User: How does this 64-residue minibinder sit on its target, a DUF1599 domain-containing protein from a Bacteroidota bacterium?

Target: MGALPNSGQAFLTRTFVVVLPPAYEDWARQAQAVFRAKRNQYGESWAELSFPSLVDLLYIKAQRIRTLLQQGGRPATGESPLHDWLALANYAALAALHLTDGYNHSHIEEGLATLHQEAQALLERKNADYGGAWRHMRPLAFIEFILMKLARIRQMDGDLPQNAPTIRDNLLDIINYAFLYLVRYGDTSVAA

Starting design: MLTIDEYLELLKESGPEDLDELMDLMEKLYFASVEENIGGSEESNEEFDELMKKLMEIMNEFLN

This is the structural model for those sequences.
Amino acid sequence: MGALPNSGQAFLTRTFVVVLPPAYEDWARQAQAVFRAKRNQYGESWAELSFPSLVDLLYIKAQRIRTLLQQGGRPATGESPLHDWLALANYAALAALHLTDGYNHSHIEEGLATLHQEAQALLERKNADYGGAWRHMRPLAFIEFILMKLARIRQMDGDLPQNAPTIRDNLLDIINYAFLYLVRYGDTSVAA
Amino acid sequence: MLTIDEYLELLKESGPEDLDELMDLMEKLYFASVEENIGGSEESNEEFDELMKKLMEIMNEFLN
Repeated sequence: MGALPNSGQAFLTRTFVVVLPPAYEDWARQAQAVFRAKRNQYGESWAELSFPSLVDLLYIKAQRIRTLLQQGGRPATGESPLHDWLALANYAALAALHLTDGYNHSHIEEGLATLHQEAQALLERKNADYGGAWRHMRPLAFIEFILMKLARIRQMDGDLPQNAPTIRDNLLDIINYAFLYLVRYGDTSVAA
Repeated sequence: MLTIDEYLELLKESGPEDLDELMDLMEKLYFASVEENIGGSEESNEEFDELMKKLMEIMNEFLN
């Protein structure tokens, strides 16, 4: 027996499991609804983006969000930035699906839902280690960590076969930072 | 006992062997600072922004 004793494994599975707020799942469903709406209106063109193109779009969107936050957090027209954060989540999910074994584009909506469940499970594991710090994080912190993850992905995307698992985990982190921002600062009644 | 600033300077000089571990450490350092100061003032918020800037300056040296 090379693993922990059964009593130790039972203890680990009984340790504090942080349940994410219901708004997390609401924002995940909203991201899926936005994706479906865009797919219905524009067809498959954006779902056909290559992995490097998706990373470039993520980077451009994240940099725009950071710039707006550094300028006081209000766009000149008074528009909410919530659509940009939902777009971040959707582009990161599409990029992660490109790295997912067995992914079939004709089943992209099922793939997206499964990927969100994976992201939620990853977050629940990390939240046990991090506590609830996201509840007190400022908007800039979410986007700076997203940009950090994107910078790492760009370093690794020259060798996708070997780096895909690590890149995929970083993309799941990006999805989670976007959803946690929306949980903390979003208003689901406005986004609907 | 090193301060956060002294630790960050040592990282700049020696560099990390594992960038993914460094990124995880940066996240943990920031989260710990926020949790120690829950209910902070406007001055606490400025300290969090300043810490974030320092962390990202270090990460930019290794990631870009």

Model: All structures and outcomes here are computed predictions, untested by experiment. The binder lays its second and third helices against the target, with M23, Y30, M52, M56 and M59 covering a nonpolar patch around target F145 and M148. Binder D20, E27 and D49 form salt bridges with target R152, K149 and R138, respectively.

User: Say whether E35->F raises binding.

Model: It doesn't; predicted binding falls. In helix 2, E35 hydrogen-bonds to the target's G132 backbone and touches A133. Phenylalanine instead meets target F11, R14 and F16, so the bulky ring may fit the original spot poorly.

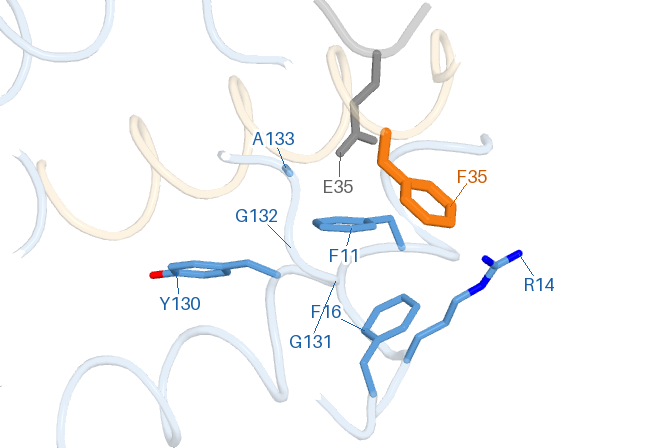
E35->F, old side chain gray and new orange, with target F11, R14, F16, G132 and A133 in blue. Dashes in these pictures mark polar contacts in a single prediction; the text follows the consensus of the predictions, so the two can differ.

User: If we introduce E27->S, should we expect improvement?

Model: No, expect a steep decline, with no reliable placement on the target. E27, in helix 2, pairs with target K149, hydrogen-bonds to Y177 and lies against F145 and M148. Short, neutral serine probably cannot replace that reach and charge.

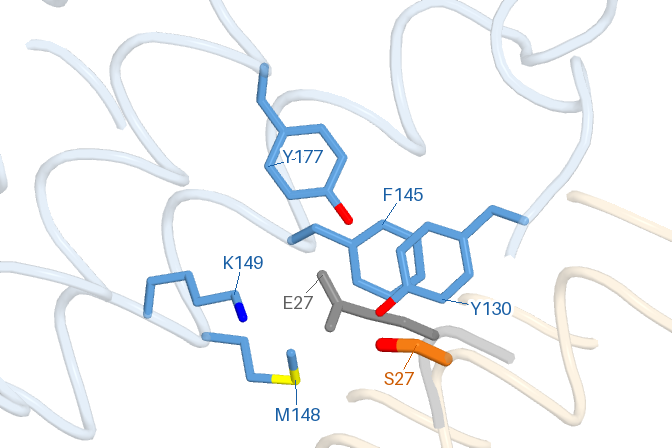
E27->S, overlaid on the earlier pose, with target F145, K149 and Y177.

User: If Y30->K, V34->A and E35->Q are the only differences, does binding stay the same?

Model: No, predicted binding drops sharply and the docking becomes uncertain. These helix 2 positions originally cover target A141, F145, H136 and A133. Losing nonpolar surface may hurt, but no mutation is isolated.

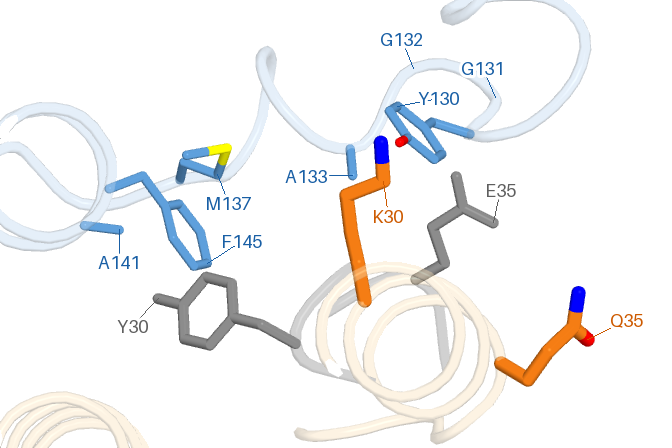
Y30->K and E35->Q, overlaid on the earlier pose, with target A133, A141 and F145.

User: With N45->Q, is binding tightened or loosened?

Model: Seemingly neither, in the prediction. N45, in helix 3, rests against target R138. The longer glutamine adds a hydrogen bond there without evident benefit, so the starting design remains the current lead.

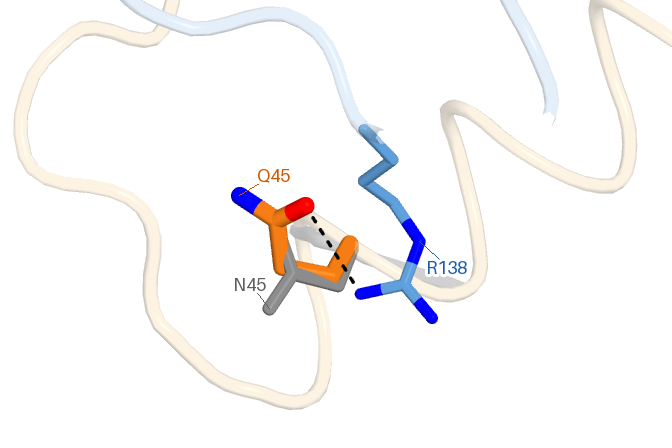
N45->Q beside target R138, with the old binder overlaid on the new pose.

User: If we make D20->E, Y30->F and F31->W, do we lose affinity?

Model: Yes, predicted affinity falls greatly, and no dependable complex emerges. Binder F31 nestles among target Y130, A133, M137 and Y177, where tryptophan may be too large. Lengthening the acid facing target R152 or removing binder Y30's hydroxyl could also contribute.

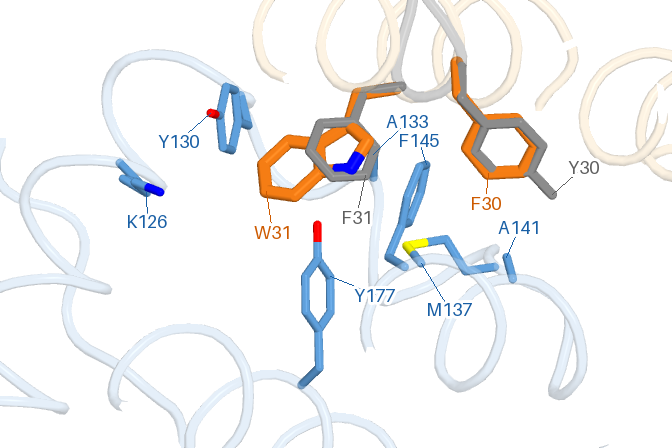
F31->W and Y30->F, overlaid on the earlier pose, with target Y130, M137, F145 and Y177.

User: Say whether D20->N raises binding.

Model: It doesn't; modelled binding is far weaker, with the binder's position unresolved. Asparagine keeps the size of this helix 2 residue but removes its charge, suggesting that the salt bridge to target R152 matters.

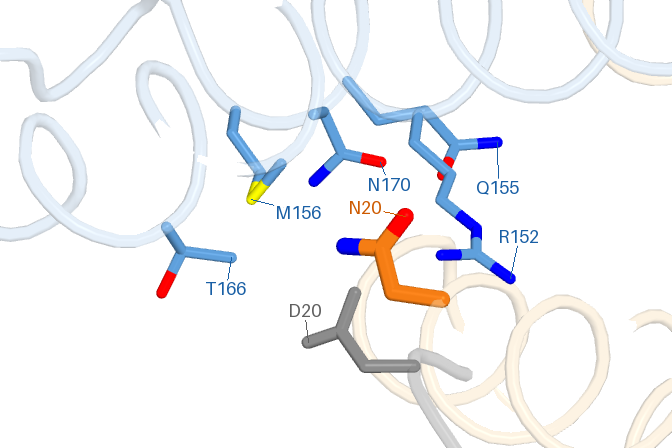
D20->N with target R152, Q155 and N170.

User: If we introduce F48->Q, should we expect improvement?

Model: Yes, improvement is expected. F48, in helix 3, has no consistent target contact, whereas glutamine grazes target H136, M137 and R138. Binder Y30 also gains contact with M137. A polar side chain may suit this edge better, and the variant becomes the current lead.

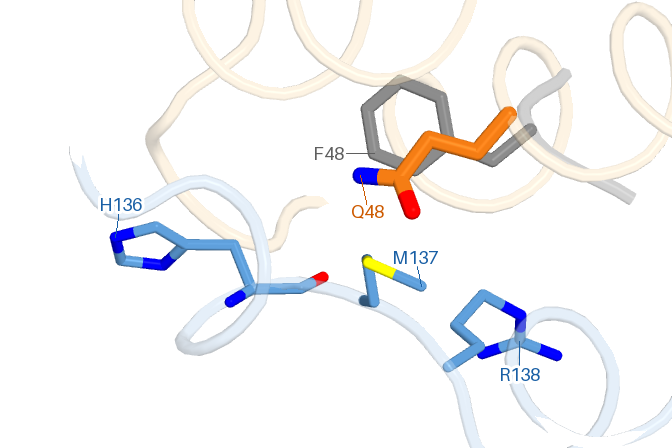
F48->Q with target H136, M137 and R138.

User: If only V34->I, N45->A and L63->Y differ from the current lead, does binding stay the same?

Model: No, predicted binding decreases greatly, leaving no trustworthy arrangement. V34 touches target A133 and H136, N45 meets target R138, and L63, in helix 3, meets target A151 and R152. Crowding or lost packing could be responsible.

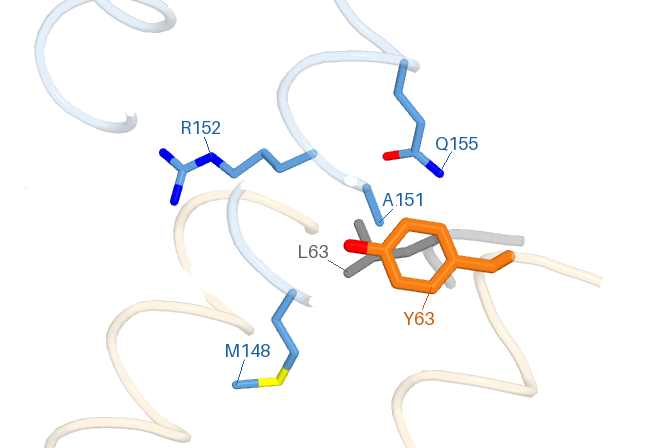
L63->Y with target A151, R152 and Q155.

User: With L19->V, F31->L and L63->P, is binding tightened or loosened?

Model: Much loosened, by the look of the prediction, which cannot place the binder reliably. Smaller side chains may pull helix 2 contacts away from target R152 and Y130, while proline may disrupt helix 3. Their effects cannot be separated.

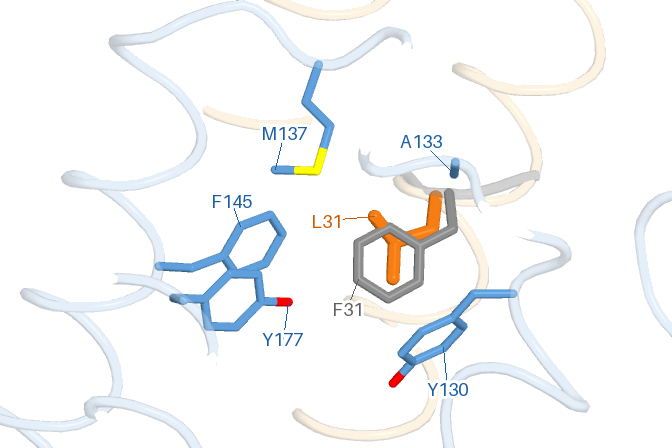
F31->L with target Y130, A133, M137 and Y177.

User: If we make M26->Q, do we lose affinity?

Model: Yes, computed affinity falls steeply. M26, in helix 2, only brushes target F145, and glutamine only brushes target M148. These contacts don't explain the loss; perhaps methionine supports the binder's own core.

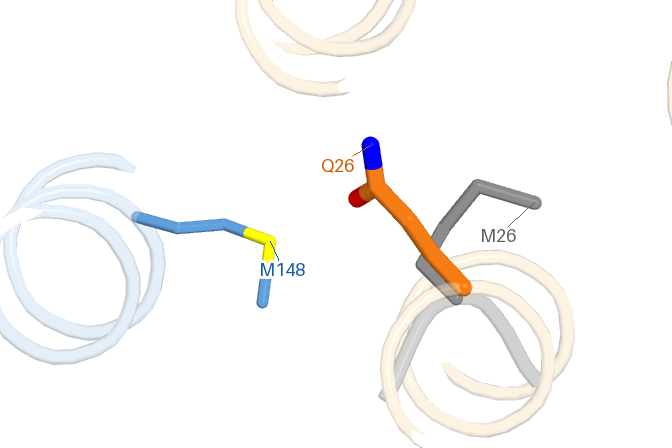
M26->Q with target M148.

User: Say whether G40->D, N45->Q and M59->F together raise binding.

Model: They do, in the prediction, and all join the current lead. In helix 3, F59 keeps methionine's contact with target M148 and adds A151. Q45 hydrogen-bonds to target R138, while loop position 40 stays unengaged. Some packing elsewhere is lost, including binder Y30 against target M137. The ring may fill space better, but the credit belongs to the combination.

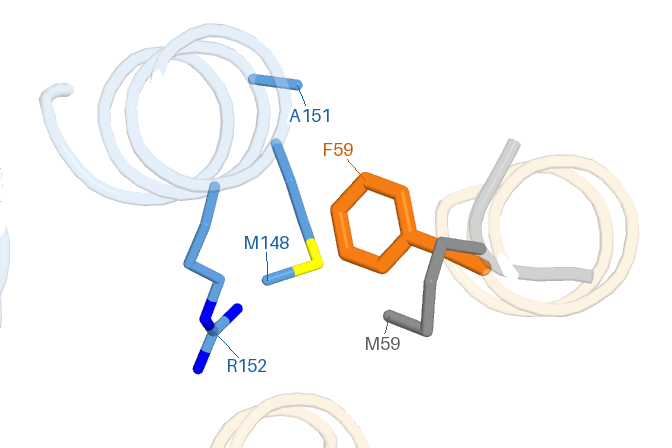
M59->F with target M148, A151 and R152.

User: If we introduce D49->M, should we expect improvement?

Model: Yes, expect a gain. This helix 3 position gives up its salt bridge but still lies along target R138 and now reaches L140. Binder V34 also picks up target M137. Nonpolar packing seems worth more here than charge pairing, and M49 enters the current lead.

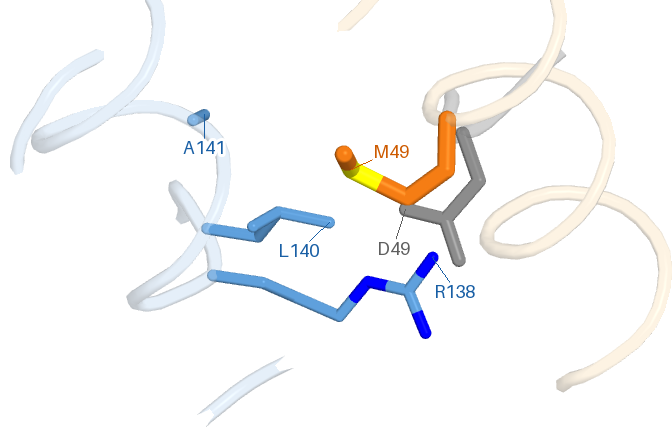
D49->M with target R138 and L140, the old binder overlaid on the new pose.

User: If K28->V, Y30->W and F59->Q are the only differences, does binding stay the same?

Model: No, a large decrease is predicted, with no settled binding geometry. Valine may lose K28's contact with target Y130, tryptophan may crowd target A141 and F145, and glutamine puts a polar group by target M148 and A151. Any could contribute.

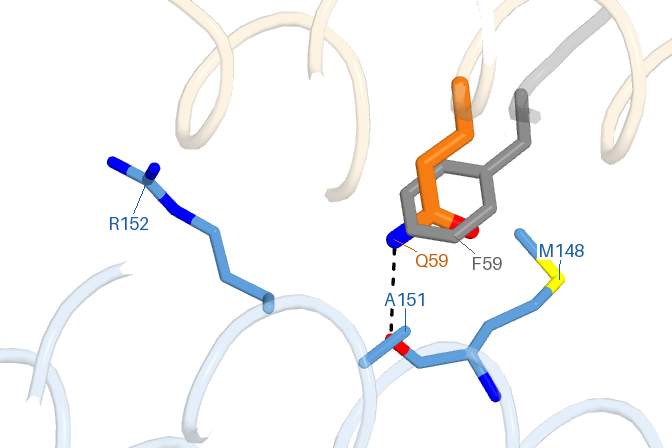
F59->Q with target M148, A151 and R152.

User: With E46->L, is binding tightened or loosened?

Model: Loosened, as modelled. Neither side chain at this helix 3 position holds a target contact. Binder M49 loses touch with target L140, so the effect may be indirect.

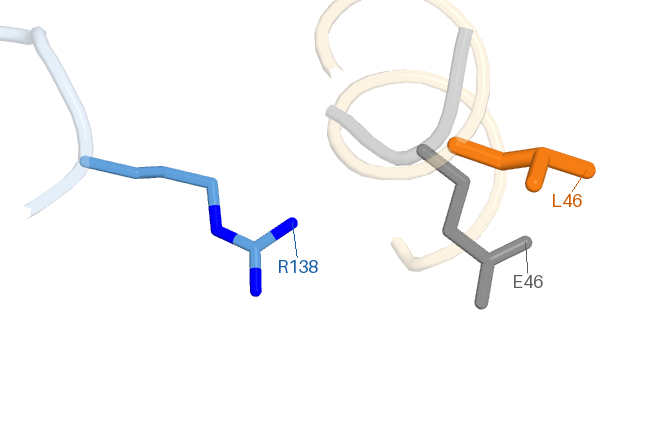
E46->L with target R138.

User: If we make M26->Q on the current lead, do we lose affinity?

Model: Yes, predicted affinity falls in this background too. Both side chains merely skim target F145 and M148, and binder M49 loses target L140. That again suggests a structural role for methionine.

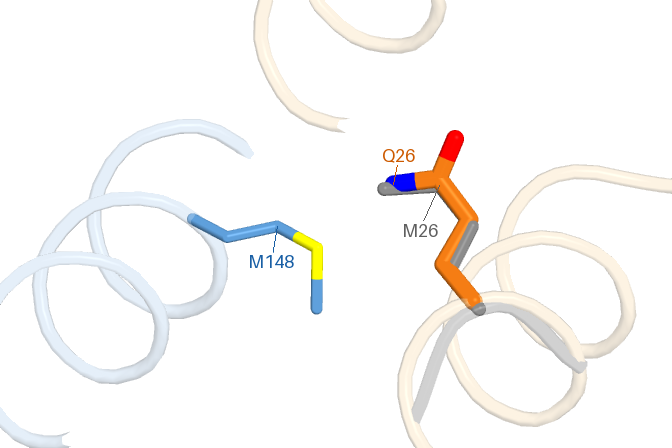
M26->Q beside target M148.

User: Say whether L2->P, M23->I and M56->V raise binding.

Model: They don't; predicted binding drops. Loop position 2 stays off the interface. In helix 2, I23 keeps target M148 and K149 but loses R152; in helix 3, V56 trades target F145 and M148 for E144. Shorter, branched side chains may cover this patch less well, although binder D20 gains a hydrogen bond to target N170.

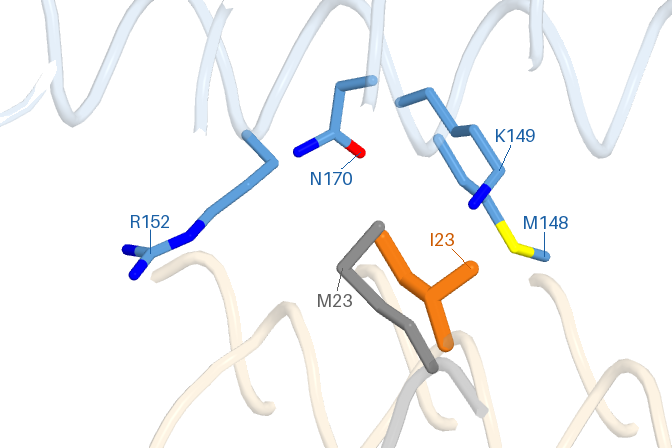
M23->I with target M148, K149, R152 and N170.

User: If we introduce L10->I, E35->I and M56->V, should we expect improvement?

Model: No, expect no meaningful change, so the current lead stands. Position 10, in helix 1, shifts from target L4 to G8. I35 loses hydrogen bonding to the target backbone but still touches A133, and V56 exchanges target F145 for E144 while keeping M148. The mutations may be mild or offset one another.

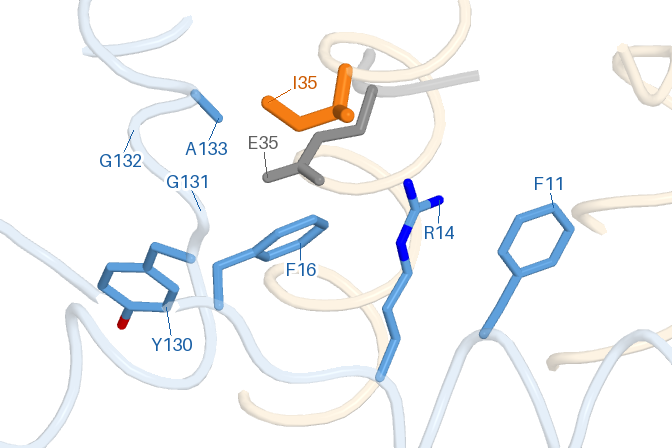
E35->I with target F11, G132 and A133.

User: Which design is best overall?

Model: The one carrying G40->D, N45->Q, F48->Q, D49->M and M59->F. It is predicted to bind far better than the start, with a confidently modelled interface.

Final design: MLTIDEYLELLKESGPEDLDELMDLMEKLYFASVEENIGDSEESQEEQMELMKKLMEIFNEFLN

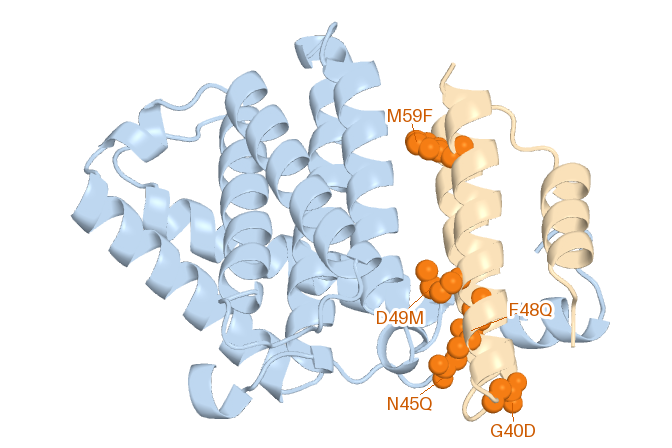
The final complex, target pale blue and binder pale orange, with side chains that differ from the start as orange spheres.

User: What does this target want from a binder?

Model: The predictions favor acids at binder positions 20 and 27, facing target R152 and K149. They also favor methionine at 49, against target R138 and L140, and glutamine over phenylalanine at 48.

Less certainly, since the evidence comes from combined mutations, they favor broad nonpolar coverage: binder M23, Y30 and F59 around target F145 and M148, and binder F31 near target Y130 and Y177. Binder M52 and M56 complete that surface, though M52 is never varied and valine at 56 is tolerated in one combination.

The predictions argue against neutralizing binder D20, shrinking E27 to serine or placing phenylalanine at 35. They also favor keeping M26 and E46, which seem to matter despite little or no contact with the target.